Designing a nanobody against an archaeal winged helix-turn-helix regulator

A glutamate on one of the target's helices stands out at this site, ringed by side chains from the starting nanobody. The target is a winged helix-turn-helix transcriptional regulator from Archaea, possibly just one domain of it. All structures here are computed, and each verdict on binding is a prediction drawn from a modelled interface, never a measurement.

Target sequence: MSSFSGLPKFVTSSEVRRKLLGHLAKEAMTPTELASIEKKHISHVSRALAELKAQGLVEPVFAQSREKYYRATHHGLSLYQSVLNSPK

Starting nanobody: EVQLVESGGGLVQAGGSLRLSCAASGRTDSVRTMGWFRQAPGKERTFVARILLRIGLTYYADSVKGRFTISRDNAKNTVYLQMNSLKPEDTAIYYCAAARYWSEKGGNGYWGQGTQVTVSS

Numbering runs sequentially along each chain, without an antibody scheme. The glutamate is target E33, and the nanobody's CDR2 covers it and the helical residues S36 and I37. CDR1 and CDR2 both reach the target's loop residue E27, while CDR3 lies against V61 to Y69. Substitutions always belong to the binder, and each mutant is compared with the parent, the best design so far.

1. Q: Binder R32 in CDR1 rests on target E27, and Y101 in CDR3 lies against target V61, A63 and Y69. What does R32F+Y101T do? A: It is predicted to impair binding severely, and the mutant cannot be placed reliably. Removing a positive charge beside a glutamate could be costly, as could taking a ring off a largely nonpolar patch.

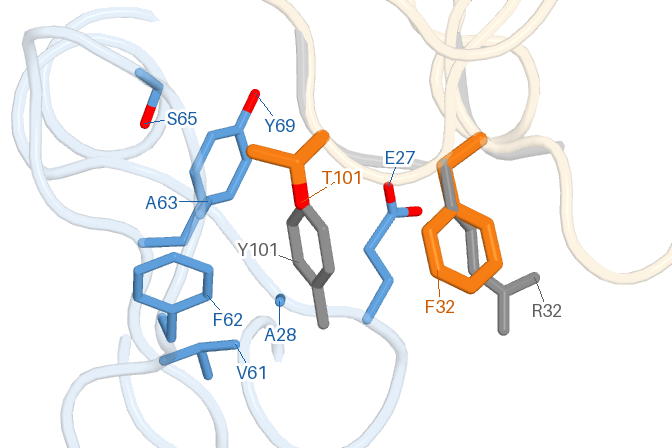
R32F+Y101T laid onto the parent's pose near E27, V61, A63 and Y69, with old side chains gray, new ones orange and target residues blue. These views use one predicted model apiece and draw its polar contacts as dashes; the description keeps to bonds found in a majority of the models.

2. Q: Neither S30 in CDR1 nor G106 in CDR3 keeps steady contact with the target. How does S30G+G106L fare? A: The pair is expected to hurt badly, leaving the docking uncertain. Contacts do not explain this. Glycine allows backbone shapes that other residues resist, so adding or removing one may disturb a loop.

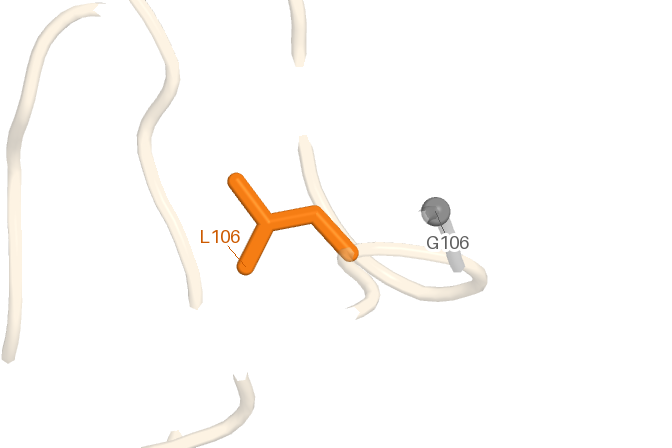
G106L laid onto the parent's pose, with no target residue close enough to draw.

3. Q: In CDR2, L52 leans on target E33. In CDR3, S103 hydrogen-bonds to the backbone of target Q64, and E104 forms a salt bridge with target R66. What follows from L52R+S103D+E104K? A: Binding is predicted to improve, and this mutant becomes the parent. R52 forms salt bridges with E27 and E33 and a hydrogen bond to the target's A28 backbone. D103 meets target S65 and bonds to the R66 backbone, while K104 only grazes target E67. Elsewhere, binder R32 gains a salt bridge to E27, W102 a backbone bond to S65, and N108 a bond to the Q64 backbone. An arginine spanning both glutamates is a plausible cause, though no substitution is tested alone.

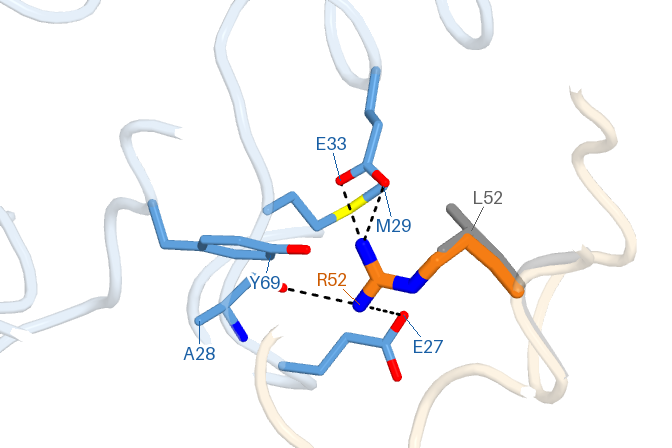
L52R with target E27, A28, M29 and E33.

4. Q: R54 in CDR2 pairs with target E27 while lying against the like-charged target K26, and D103 touches S65 and the R66 backbone. What happens with R54D+D103P? A: A steep drop in binding is predicted, with no dependable model of the complex. Aspartate might suit K26 but would probably repel E27, and proline may bend CDR3 out of shape.

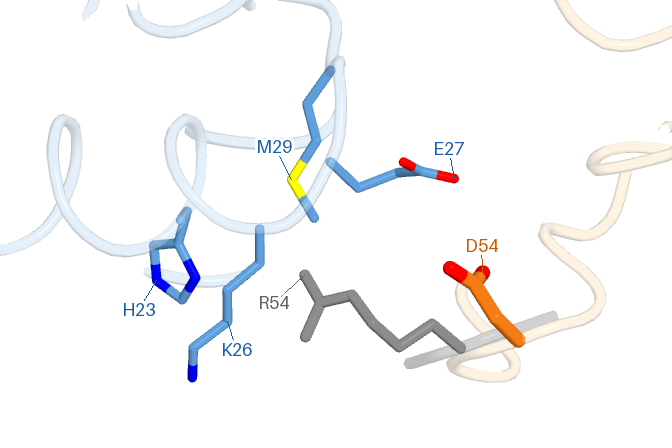
R54D beside target H23, K26, E27 and M29.

5. Q: The parent's R32 is paired with target E27, and its D103 sits at target S65 and R66. Where does R32N+D103P lead? A: This mutant is expected to hurt binding greatly. N32 hardly reaches E27, P103 has no lasting contact, and binder N108 loses its bond to Q64. A short, neutral asparagine cannot form the salt bridge, and proline's lack of a backbone NH may add to the damage.

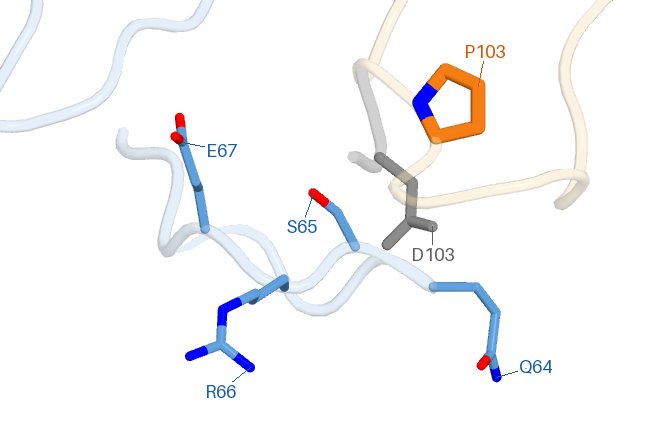
D103P alongside target Q64, S65, R66 and E67.

6. Q: Binder R32 and R54 both form salt bridges with target E27. What is the effect of R32K+R54H? A: It is predicted to impair binding. K32 still touches E27 but makes no salt bridge, and H54 merely brushes it. Histidine is shorter and mostly uncharged, while lysine lacks arginine's broad hydrogen-bonding tip, which may explain the lost pairings.

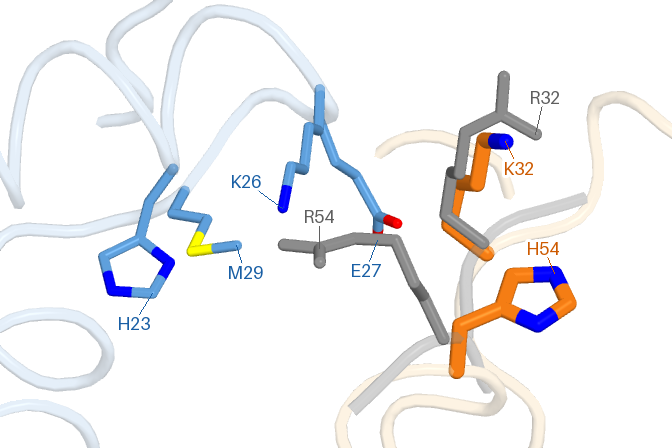
R32K+R54H near target H23, K26, E27 and M29.

7. Q: L57 in CDR2 covers target E33 and S36, W102 makes backbone hydrogen bonds with target S65 and Y69, and D103 adjoins S65 and R66. How does L57N+W102Y+D103H compare? A: It is expected to hurt considerably, and its position on the target is unresolved. Asparagine may pack less well than leucine. Tyrosine could in principle keep the backbone bonds, but tryptophan's bulk may help shape the loop.

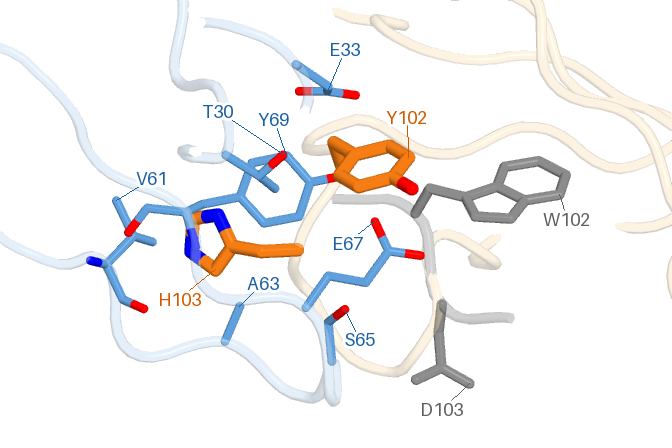
W102Y+D103H laid onto the parent's pose near target V61, A63, S65, E67 and Y69.

8. Q: R54 lies across target K26 and E27, W102 bonds to S65 and Y69, and N108 in CDR3 bonds to the Q64 backbone. What comes of R54S+W102Y+N108L? A: Predicted binding is heavily impaired, and no trustworthy arrangement emerges. Serine is probably too short to reach E27, and leucine's side chain cannot hydrogen-bond. W102Y recurs here, but again in company, so its own cost is unknown.

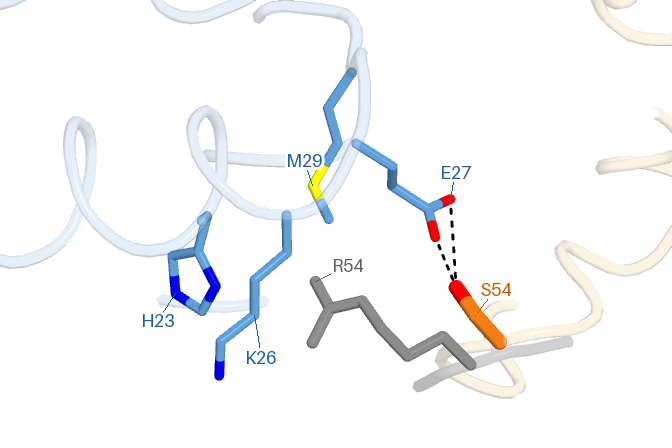
R54S next to target H23, K26, E27 and M29.

9. Q: R52 links target E27, E33 and the A28 backbone, while D103 meets S65 and R66. What should we expect of R52N+D103H? A: The pair is predicted to impair binding sharply, and the model cannot settle on a placement. Asparagine has neither the charge nor the length to join the glutamates, a likely cause, although H103 may share the blame.

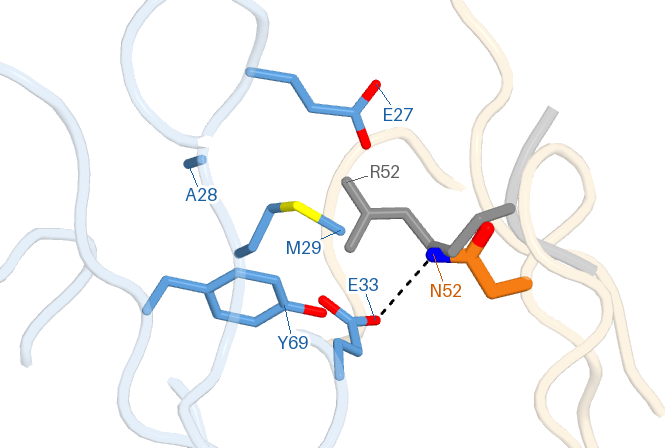
R52N among target E27, A28, M29, E33 and Y69.

10. Q: Y59 in CDR2 rests on target E33, and N108 both touches Q64 and bonds to its backbone. What does Y59F+N108Q bring? A: It is expected to help, and both substitutions pass into the new parent. F59 spreads over target T32, E33 and S36, and binder R50 and K104 settle against E33 and E67 respectively. Q108 has no persistent contact, and D103 loses its bond to R66. Shedding the hydroxyl may let the ring sit closer to the helix, though an indirect effect of Q108 remains possible.

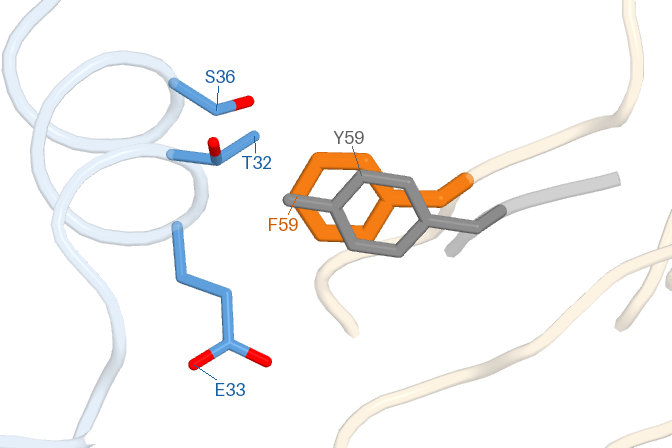
Y59F with target T32, E33 and S36.

11. Q: I55 in CDR2 nestles against target M29 and I37, and F59 covers T32, E33 and S36. How does I55T+F59H turn out? A: A large loss of binding is predicted. T55 keeps I37 but lets go of M29, H59 only skims E33, and binder L57 leaves I37. Binder R50 packs less against E33 but gains a salt bridge to E67, and R54 gains a hydrogen bond to target H23. These new polar links apparently cannot replace the nonpolar packing.

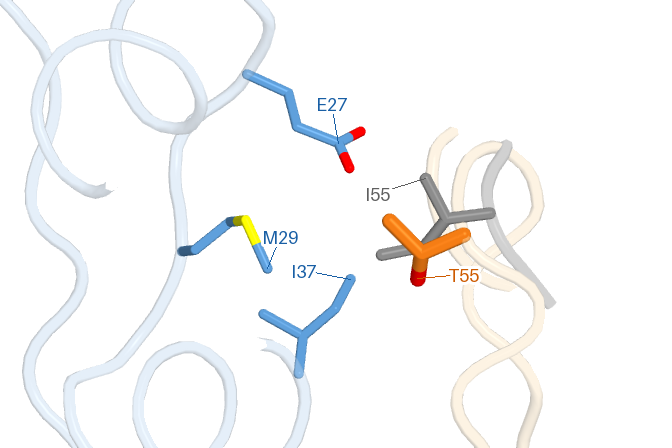
I55T beside target E27, M29 and I37.

12. Q: R52 joins the target's E27 and E33 and touches A28 and M29, F59 lies on the helix, and Y101 covers V61, A63 and Y69. What about R52K+F59L+Y101W? A: The mutant is expected to hurt a great deal. K52 keeps both salt bridges but loses A28 and M29, L59 comes off the target, and W101 holds only Y69. Binder R50, L57 and W102 also shed contacts. Keeping the charge is evidently not enough here, and shape probably matters too.

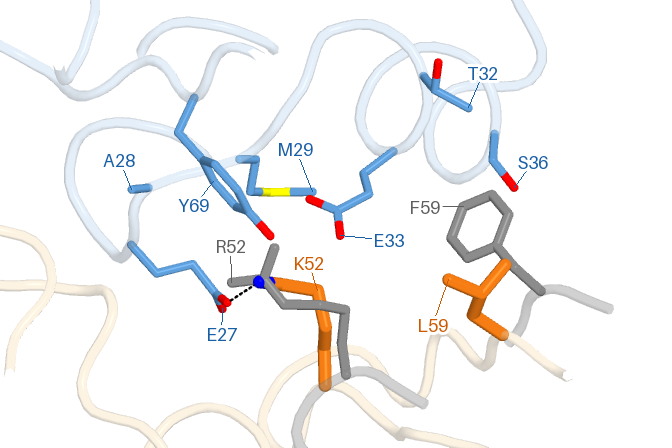
R52K+F59L near target E27, A28, M29, T32, E33 and S36.

13. Q: F59 sits on target T32, E33 and S36, Y101 on V61, A63 and Y69, and K104 on E67. What results from F59L+Y101F+K104R? A: Binding is predicted to be impaired. F101 retains the tyrosine's partners and R104 makes a backbone hydrogen bond with E67, but L59 again finds no stable contact and binder R50 loses its packing on E33. The missing ring at 59 is the likeliest explanation.

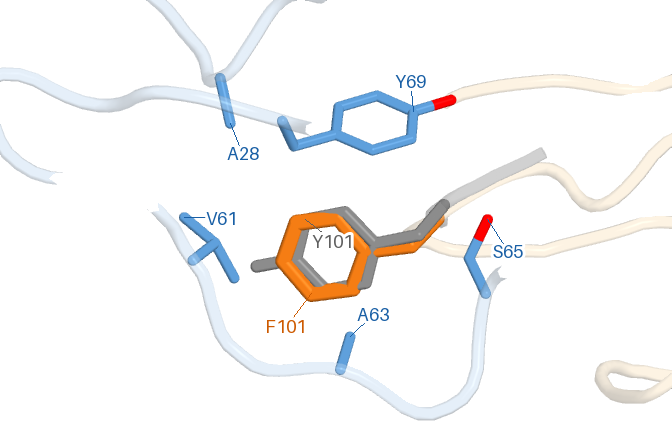
Y101F with target A28, V61, A63, S65 and Y69.

14. Q: R54 touches target K26 and pairs with E27, F59 spans T32 to S36, and K105 in CDR3 lies along target R66. What does R54K+F59Y+K105R change? A: It is expected to hurt markedly. K54 scarcely meets K26 or E27, Y59 keeps T32 and E33 but not S36, and R105 puts its positive charge close to R66. Binder I55 loses I37, while R50 gains a salt bridge to E67. Weaker pairing, looser packing and repulsion may all contribute.

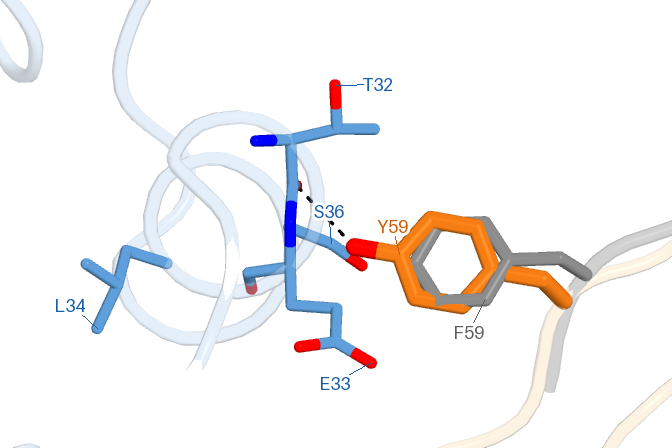
F59Y against target T32, E33, L34 and S36.

15. Q: R54 is paired with target E27, D103 touches target S65, and Q108 has no regular partner. How does R54K+D103Q+Q108N do? A: These substitutions are predicted to impair binding. K54 touches E27 without a salt bridge, Q103 keeps S65 and bonds to the Q64 backbone, and N108 does not regain its earlier contact. Binder W102 loses its bond to S65, and K104 leaves E67. Lysine again seems a poor stand-in at 54, though CDR3 loses contacts too.

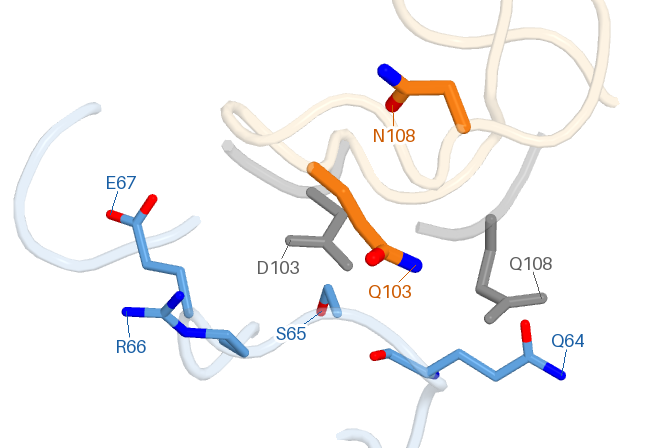
D103Q+Q108N near target Q64, S65, R66 and E67.

16. Q: R50 in CDR2 presses on target E33 and forms a salt bridge with it, while Y101 covers V61, A63 and Y69. What is the outcome of R50Q+Y101W? A: The pair is expected to hurt substantially. Q50 makes only glancing contact with E33, and W101 trades target A63 for A28. Binder L57 loses I37, F59 loses S36, and W102 loses its bond to S65. The missing charge may loosen CDR2, and the larger ring may displace CDR3.

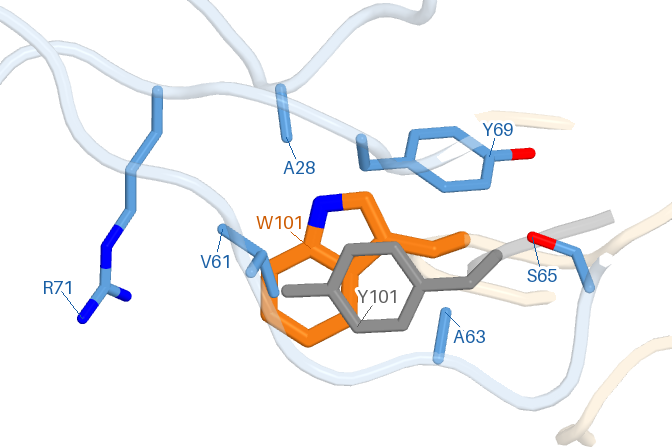
Y101W among target A28, V61, A63, S65 and Y69.

The best design is mutant 10, which carries L52R+Y59F+S103D+E104K+N108Q. It is predicted to bind far better than the starting nanobody, and its interface is modelled with confidence.

Final nanobody: EVQLVESGGGLVQAGGSLRLSCAASGRTDSVRTMGWFRQAPGKERTFVARIRLRIGLTFYADSVKGRFTISRDNAKNTVYLQMNSLKPEDTAIYYCAAARYWDKKGGQGYWGQGTQVTVSS

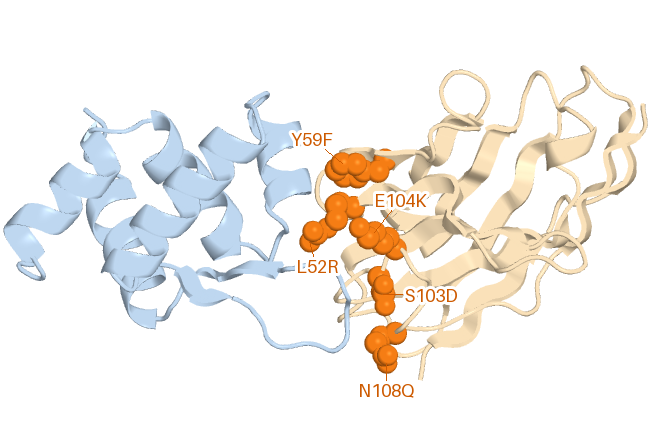
The whole final complex, with the target pale blue, the binder pale orange and side chains that differ from the start as orange spheres.

What does this target want from a binder? Since substitutions always come in groups, the preferences at single positions are inferences. The predictions favor arginines at binder positions 32, 50, 52 and 54 around target E27 and E33, with R52 reaching both. Beside them they favor nonpolar side chains: I55 on target M29 and I37, L57 along the helix, and a phenylalanine at 59 over T32, E33 and S36.

In CDR3, the models favor a ring of tyrosine's size at 101 against target V61, A63 and Y69, and W102 with its backbone bonds to S65 and Y69. D103, K104 and K105 line target S65 to E67, though their individual worth is less clear. The predictions argue against replacing the arginines that pair with the glutamates, even with lysine, and against polar residues at 55 or 57, leucine or histidine at 59, threonine or tryptophan at 101, and proline or histidine at 103. They also counsel care with loop positions such as 30 and 106, which may matter without touching the target.